The target was the ABC-type transport auxiliary lipoprotein component domain-containing protein from Vibrio.

Target sequence: MRKLFISLVMSVGLLGCATPTDGTNSYLLPESTMNKPIFKVKTRVELPDYLDTIGIAYRKSENELVSARKHVWAENLEGLLEERINSSNAKESADKELTITFEQFNGSYTGNAEVKGTWVLMGKGDTEISRSTFDIKVPLKADGYEALVQALGEGLDEALLYIQTEVR

Starting binder sequence: DHERERLITQIRVYFRVFRHIRPDDAELNAGYAEFLNVEELTDEELREIYDLLQEKHAEVLARR

The predicted pose of the binder on its target:
Amino acid sequence: MRKLFISLVMSVGLLGCATPTDGTNSYLLPESTMNKPIFKVKTRVELPDYLDTIGIAYRKSENELVSARKHVWAENLEGLLEERINSSNAKESADKELTITFEQFNGSYTGNAEVKGTWVLMGKGDTEISRSTFDIKVPLKADGYEALVQALGEGLDEALLYIQTEVR
Amino acid sequence: DHERERLITQIRVYFRVFRHIRPDDAELNAGYAEFLNVEELTDEELREIYDLLQEKHAEVLARR
């Protein structure tokens, strides 16, 4: 039986493209550089208030954090992080929950991306099974937010790999 | 080219973690010593280092 291919090459009539009016750049997390982590427990992400914005965070000094106005995450950061964290609700771990609380996910005046936080594994009856911290600094390879986003992705991958090897 | 850079980044991340959790593993230490000259490594040599890291990662996950 012969299949007839009708190749329809038409100009897409979606020309009225909206351009960013203020020069805002939107960023996704870089593609993961490792196999997707498999946490065999339900996993949640928690962010502090200053990361609950779309602006990419930058630490200007020891004590000052700012959120970029023209360099933003393409969507809510919590959603980006949870998508990267490929957790499963495996039946064998239904009574356990892993919470990853980020304290830092930002650029720094020191020339690093900073990925810092705490994970807590909870069991039945709000019983804490284990916890630990991660404090990762990744030097930027160049100036600018593209380099920062790449370094943040690398730091996130390192954190997730480390957590995966510790969570038992 | 993009694949090579991605592979190098994967290897770097794995070594940062495994230098902590498996500091006395002779195979990992030898692989890291080769990786310090990353600019001189072929794609095949990088794949061999990556394969070693994947094997060690599977060992860690299997003992959970």
């Amino acid at each position: 039986m012969r299949k007839l291919f009708i190749s329809l090459v038409m100009s897409v009539g979606l020309l009225g493209c909206a351009t960013p009016t203020d020069g805002t750049n939107s960023y996704l997390l870089p593609e993961s550089t490792m196999n997707k982590p498999i946490f065999k427990v339900k996993t949640r992400v928690e962010l502090p208030d200053y990361l609950d914005t779309i602006g990419i965070a930058y630490r200007k000094s020891e004590n000052e954090l700012v959120s970029a106005r023209k360099h933003v995450w393409a969507e809510n950061l919590e959603g980006l992080l949870e998508e990267r964290i490929n957790s499963s609700n495996a039946k064998e771990s239904a009574d356990k929950e892993l919470t990853i609380t980020f304290e830092q996910f930002n650029g720094s005046y020191t020339g690093n991306a900073e990925v810092k936080g705490t994970w807590v594994l909870m069991g039945k009856g709000d019983t804490e099974i284990s916890r630990s911290t991660f404090d990762i600094k990744v030097p930027l390879k160049a100036d600018g937010y593209e380099a920062l986003v790449q370094a943040l992705g690398e730091g996130l991958d390192e954190a997730l790999l480390y957590i995966q090897t510790e969570v038992r | 080219d993009h694949e090579r850079e991605r592979l190098i980044t994967q290897i770097r991340v794995y070594f940062r973690v495994f230098r902590h959790i498996r500091p006395d593993d002779a195979e990992l230490n030898a692989g890291y010593a080769e990786f310090l000259n990353v600019e001189e490594l072929t794609d095949e040599e990088l794949r061999e280092i990556y394969d070693l890291l994947q094997e060690k990662h599977a060992e860690v996950l299997a003992r959970r």

Every structure described here was computed, and every statement about binding was inferred from those models rather than measured.

The first variant carried Arg6Tyr, in helix 1 of the binder. Arg6 had hydrogen-bonded to the backbone of Ser32 and rested against Thr33, both in a target loop. The variant ranked lower than the starting design. It could not be placed on the target with confidence, so any poor fit between the bulky tyrosine and the loop remained conjecture.

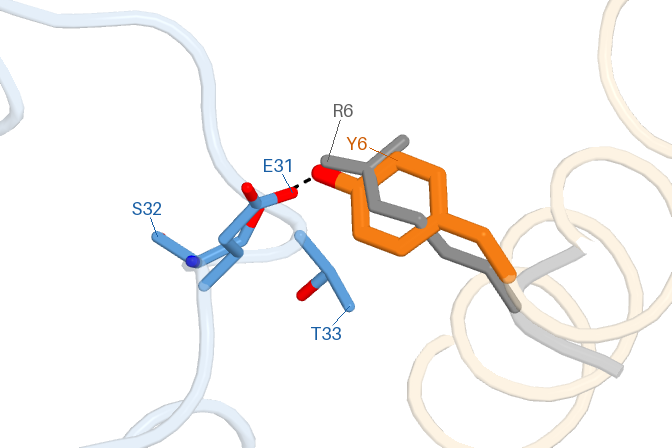
Arg6Tyr beside target Glu31, Ser32 and Thr33, with the old side chain in gray, the new one in orange and target residues in blue. These views use one predicted model apiece and draw its polar contacts as dashes; the text follows the consensus of the predictions, so the two can differ.

Val13Asn altered a helix 1 residue that lay against Glu154 and Glu158 on the target's helix. Predicted binding was far worse, and no reliable pose emerged. Even acidic side chains have nonpolar stems, and valine probably covered these better than a polar amide could.

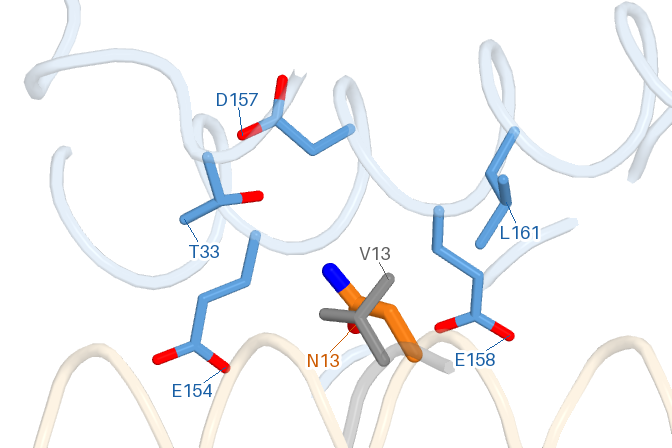
Val13Asn with target Thr33, Glu154, Asp157, Glu158 and Leu161.

In binder helix 3, His57Tyr replaced a residue that touched target Leu161 and hydrogen-bonded to Gln164. This variant was predicted to bind far more tightly and became the parent sequence. Tyrosine kept both interactions, added a hydrogen bond to the Leu161 backbone and reached Thr165, while binder Val17 gained contact with Glu158. The longer aromatic side chain apparently covered more of the target helix while still satisfying its polar groups.

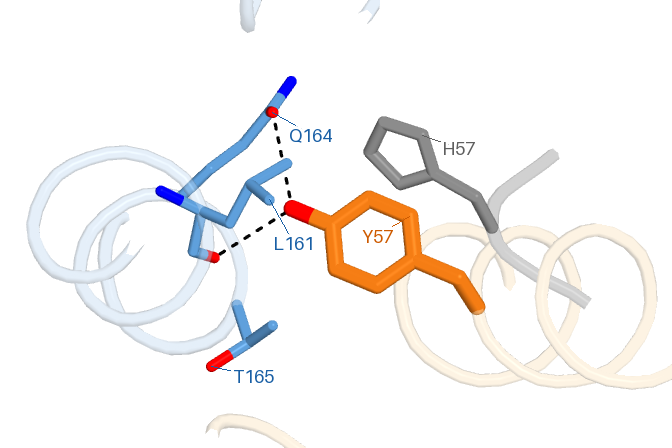
His57Tyr with target Leu161, Gln164 and Thr165.

Gln10Glu introduced a charge in helix 1, where glutamine had hydrogen-bonded to the backbone of target Thr33 and lain against Thr33 and Met34. It ranked lower than the parent sequence. Glutamate still touched both residues, but its hydrogen bond went to the Met34 backbone instead. A carboxylate lacks the amide's ability to donate hydrogen bonds and is costlier to shield from water, and either could have mattered.

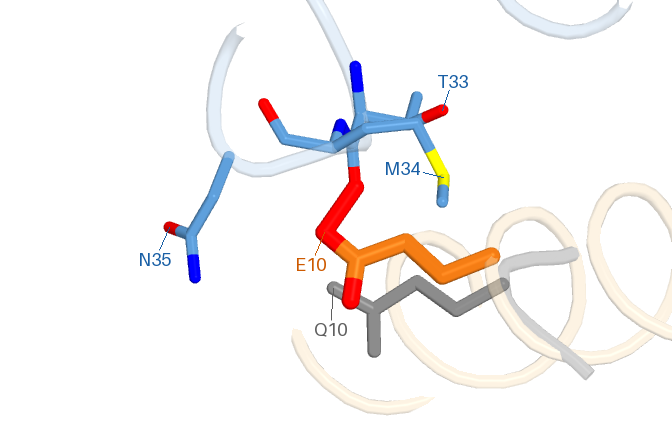
Gln10Glu with target Thr33, Met34 and Asn35.

At the binder's C terminus, Arg64Leu removed a side chain that met target Arg168, from a residue that also hydrogen-bonded to the Gln164 backbone. The ranking was essentially unchanged, and the mutation was not kept. Leucine made no lasting contact, although binder Arg6 now touched Glu31. The terminal contacts seemed to contribute little, as is common at a mobile chain end.

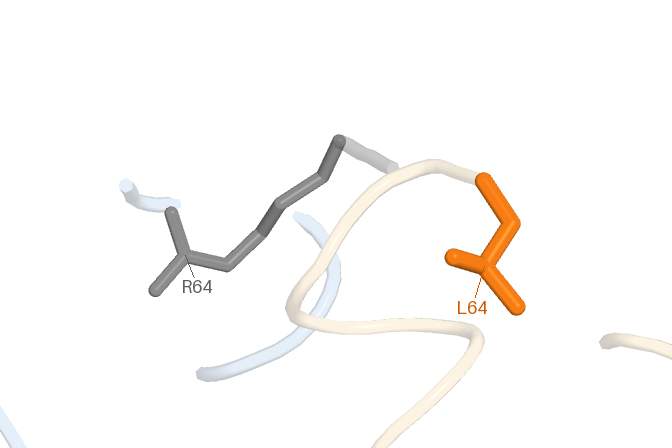
Arg64Leu, with the old binder superimposed on the new pose and no target residue near enough to be drawn.

Arg6His followed, at a point when the arginine touched only target Thr33. The variant was predicted to bind better, and it became the parent sequence. Histidine lay against Glu31 and hydrogen-bonded to the Ser32 backbone, suggesting that a compact polar ring suited the loop. Elsewhere, binder Val13 reached Thr33, and Arg16 exchanged its salt bridge to Glu154 for a hydrogen bond to the Lys137 backbone, so the benefit may not have been purely local.

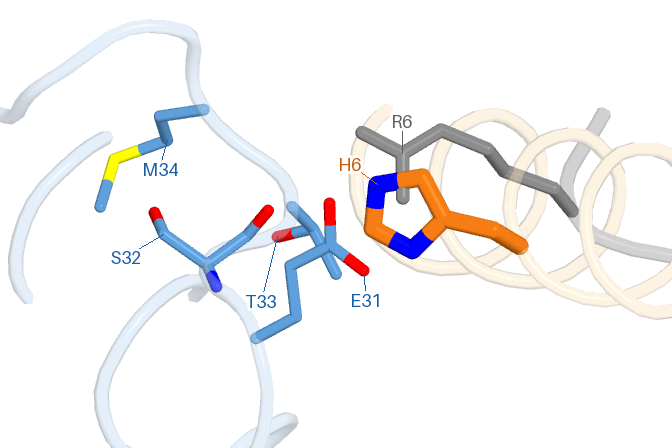
Arg6His with target Glu31, Ser32, Thr33 and Met34.

His6Phe then substituted a hydrocarbon ring for the histidine that engaged target Glu31 and Ser32. Binding was predicted to be weaker. Phenylalanine spread across Glu31, Ser32 and Thr33 but could not supply the hydrogen bond, and binder Thr9 and Val13 both lost touch with Thr33. Aromatic packing alone was evidently not enough.

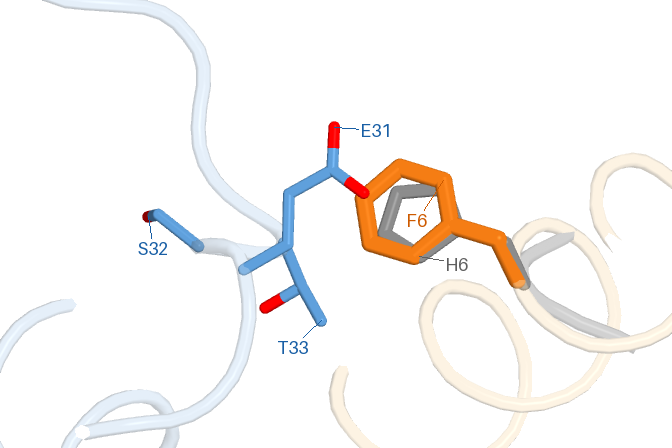
His6Phe with target Glu31, Ser32 and Thr33.

His20Lys changed a helix 1 residue that only grazed target Glu158. The variant ranked about level with the parent sequence, which was retained. Lysine formed a salt bridge with Glu158, while binder Arg64 lost a hydrogen bond to the Val167 backbone. An ion pair at the edge of an interface competes with water, which may explain the lack of gain.

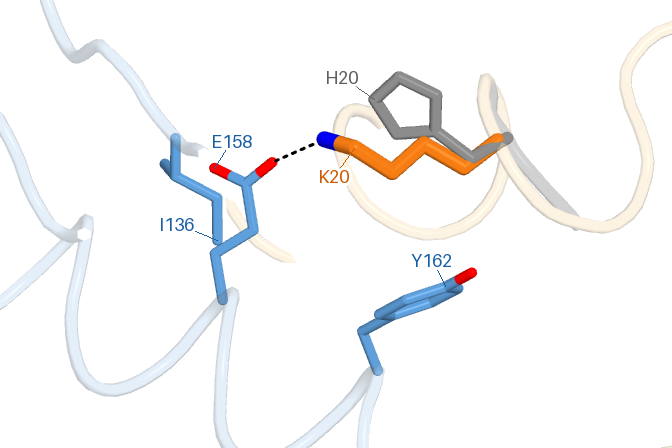
His20Lys with target Ile136, Glu158 and Tyr162.

Arg47Gln, in helix 3, involved a residue with no persistent target contact. Predicted binding stayed much the same, and the mutation was dropped. Glutamine also remained clear of the target, as expected for a position outside the interface. A new hydrogen bond from binder Tyr50 to target Asn35 brought no evident advantage.

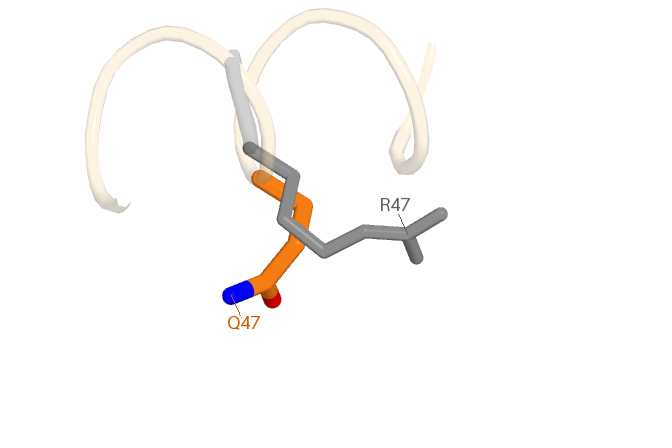
Arg47Gln, with no target residue within drawing range.

Ile21Met exchanged a branched helix 1 side chain, resting on target Tyr162, for a more flexible one. It ranked far lower. Methionine touched both Tyr162 and Thr165, and binder Val17 and His20 also met Tyr162, the former with a backbone hydrogen bond, while Val13 left Thr33. These mostly added contacts did not explain so large a fall, though they hinted at a shift of helix 1.

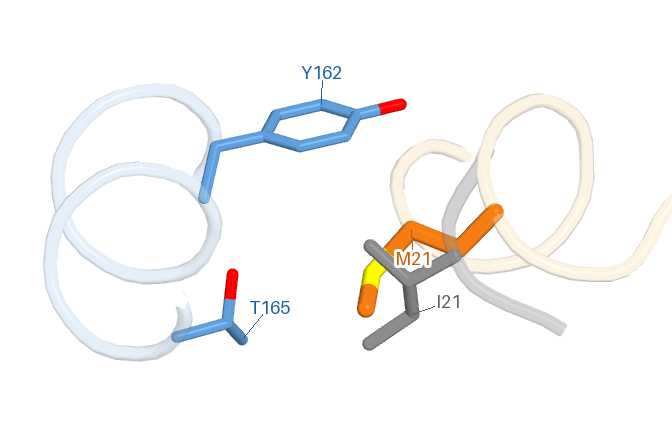
Ile21Met with target Tyr162 and Thr165.

Arg16Lys preserved a positive charge in helix 1. The arginine had spanned a target strand and helix, hydrogen-bonding to the Lys137 backbone, touching Val138 and forming a salt bridge with Glu158. The variant was predicted to bind far more weakly. Lysine merely lay against Glu158; binder Thr9 and Val13 lost Thr33, and Leu61 lost Thr165. The reach and multiple donors of the guanidinium group probably mattered more than charge alone.

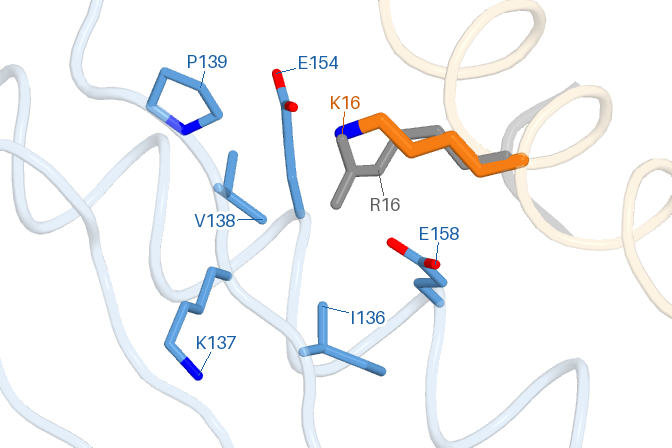
Arg16Lys with target Ile136, Lys137, Val138, Pro139, Glu154 and Glu158.

His6Asn placed a small amide where histidine had touched target Glu31 and hydrogen-bonded to Ser32. Compared with the parent sequence, it ranked lower. Asparagine contacted only Thr33. Binder Gln10, Val13 and Tyr14 picked up Met34, but Val13 lost Thr33 and Asp157, and Arg16 lost its bond to Lys137. Polarity without histidine's shape seemed insufficient to preserve the fit to the loop.

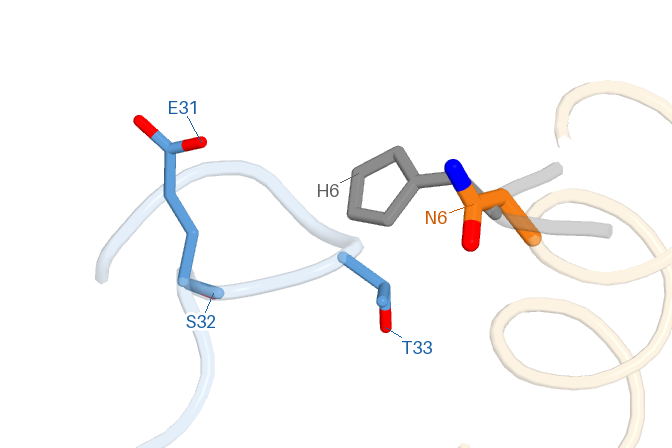
His6Asn with target Glu31, Ser32 and Thr33.

Near the end of helix 3, Val60Leu enlarged a residue that sat against target Thr165. The model predicted worse binding. Leucine found no additional partner, and binder Arg64 lost its hydrogen bonds to the Gln164 and Val167 backbones. Since Arg64 had appeared dispensable, crowding against Thr165 was a likelier cause than those losses alone.

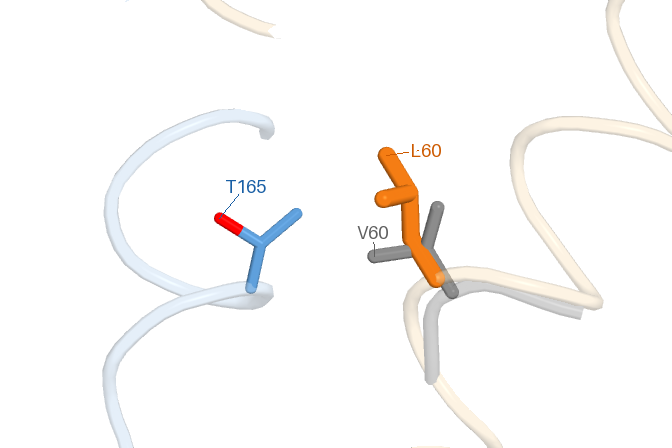
Val60Leu with target Thr165.

Val13Ser shrank a binder side chain that by then contacted target Thr33, Glu154, Asp157 and Glu158. The variant ranked far lower and yielded no dependable pose. As with asparagine, a polar residue apparently could not replace the nonpolar packing between the target's loop and helix.

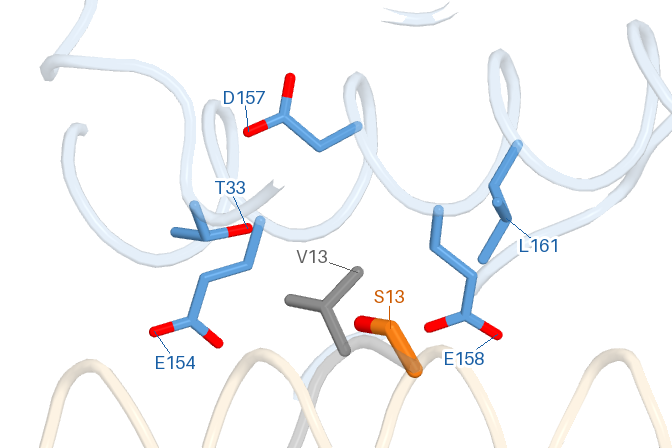
Val13Ser with target Thr33, Glu154, Asp157, Glu158 and Leu161.

Leu61Ala shortened a helix 3 residue that covered target Gln164 and Thr165. Weaker binding was predicted. Alanine had no stable contact, and the lost packing was the simplest explanation. Binder Arg16 also traded Lys137 for Glu154, and new contacts from His20 to target Tyr162 and from Tyr50 to Asn35 did not compensate.

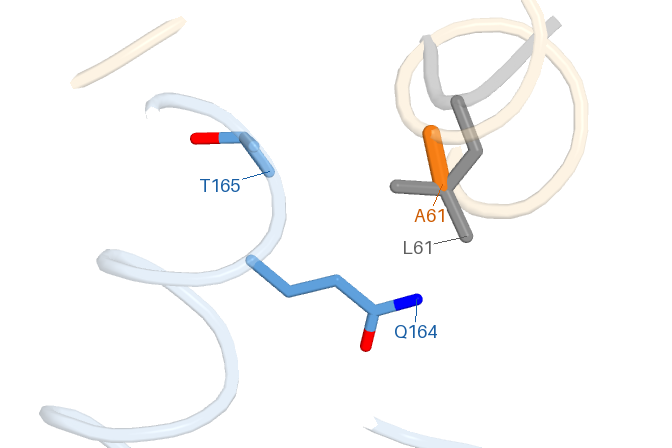
Leu61Ala with target Gln164 and Thr165.

Val13Ile added a carbon to the valine lodged among target Thr33, Glu154, Asp157 and Glu158. This variant ranked lower, though the fall was smaller than with the polar replacements. Isoleucine kept the acidic neighbors but met Met34 instead of Thr33. Binder His6 moved from Glu31 to Thr33, and Arg12 lost a salt bridge with Glu154. The site seemed to select for size as well as hydrophobicity.

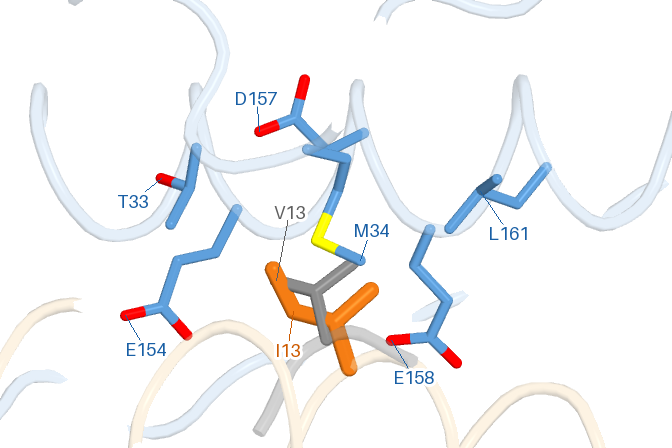
Val13Ile with target Thr33, Met34, Glu154, Asp157, Glu158 and Leu161.

Arg16Asn put a short, neutral side chain in place of the arginine linking target Lys137 and Val138 to Glu158. It was predicted to bind worse. Asparagine touched and hydrogen-bonded to Glu158 but, like lysine, missed the strand. That hydrogen bond may have been why it suffered less than lysine did.

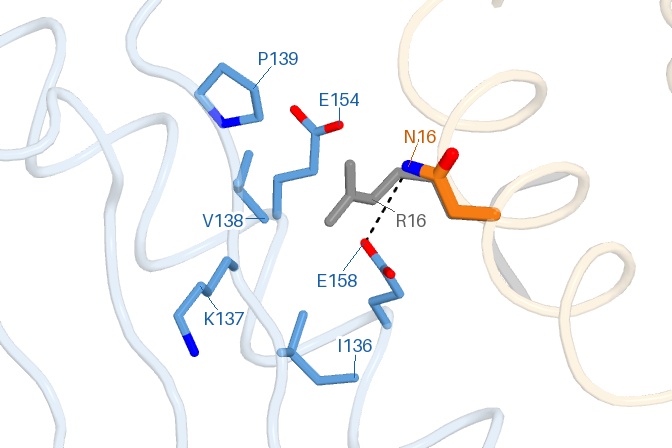
Arg16Asn with target Ile136, Lys137, Val138, Pro139, Glu154 and Glu158.

Gln10Leu made a nonpolar residue of the glutamine that lay against target Thr33 and hydrogen-bonded to its backbone. The variant fell far lower in the ranking. Leucine still touched Thr33 but formed no hydrogen bond; binder Thr9 and Val13 lost Thr33, and Leu61 lost Thr165. Together with the milder glutamate result, this suggested that a polar link to the loop backbone helped seat the binder.

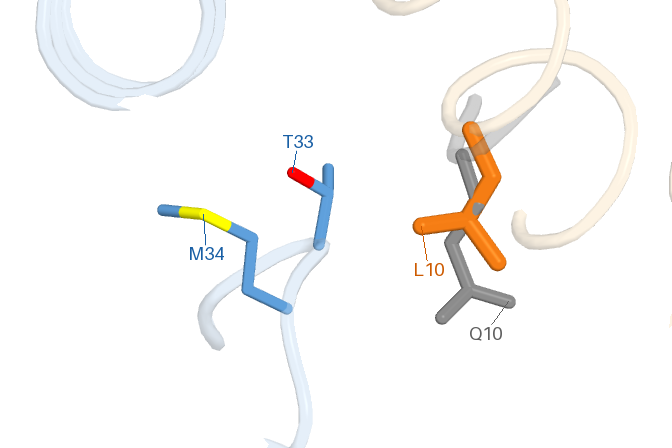
Gln10Leu with target Thr33 and Met34.

The best design overall combined Arg6His/His57Tyr. It ranked far higher than the starting design, and its modelled interface was a confident one.

Final binder sequence: DHEREHLITQIRVYFRVFRHIRPDDAELNAGYAEFLNVEELTDEELREIYDLLQEKYAEVLARR

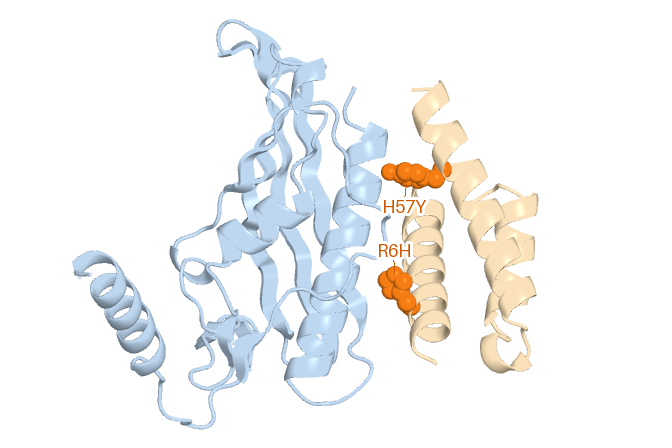
The final complex, with the target in pale blue, the binder in pale orange and the side chains that differ from the start as orange spheres.

The predictions favored a binder that met the target's Glu31 to Thr33 loop with polar side chains able to hydrogen-bond to its backbone, namely histidine at position 6 and glutamine at 10. They favored a small, branched, nonpolar valine at 13, between that loop and the acidic part of the target helix, and arginine at 16 to join Glu158 to the strand at Lys137. Farther along the target helix, from Leu161 to Thr165, tyrosine at 57 gave the largest predicted gain by combining packing with hydrogen bonds, supported by isoleucine at 21, valine at 60 and leucine at 61. Binder Thr9, Arg12, Tyr14 and Val17 also made contact but were never varied.

The models disfavored tyrosine, phenylalanine or asparagine at 6, glutamate or leucine at 10, polar or larger residues at 13, and shorter substitutes for Arg16, even one of the same charge. They also disfavored methionine at 21, added bulk at 60 and truncation at 61. The mutations at 20, 47 and 64 made little difference, and extra contacts alone were no guarantee of better predicted binding.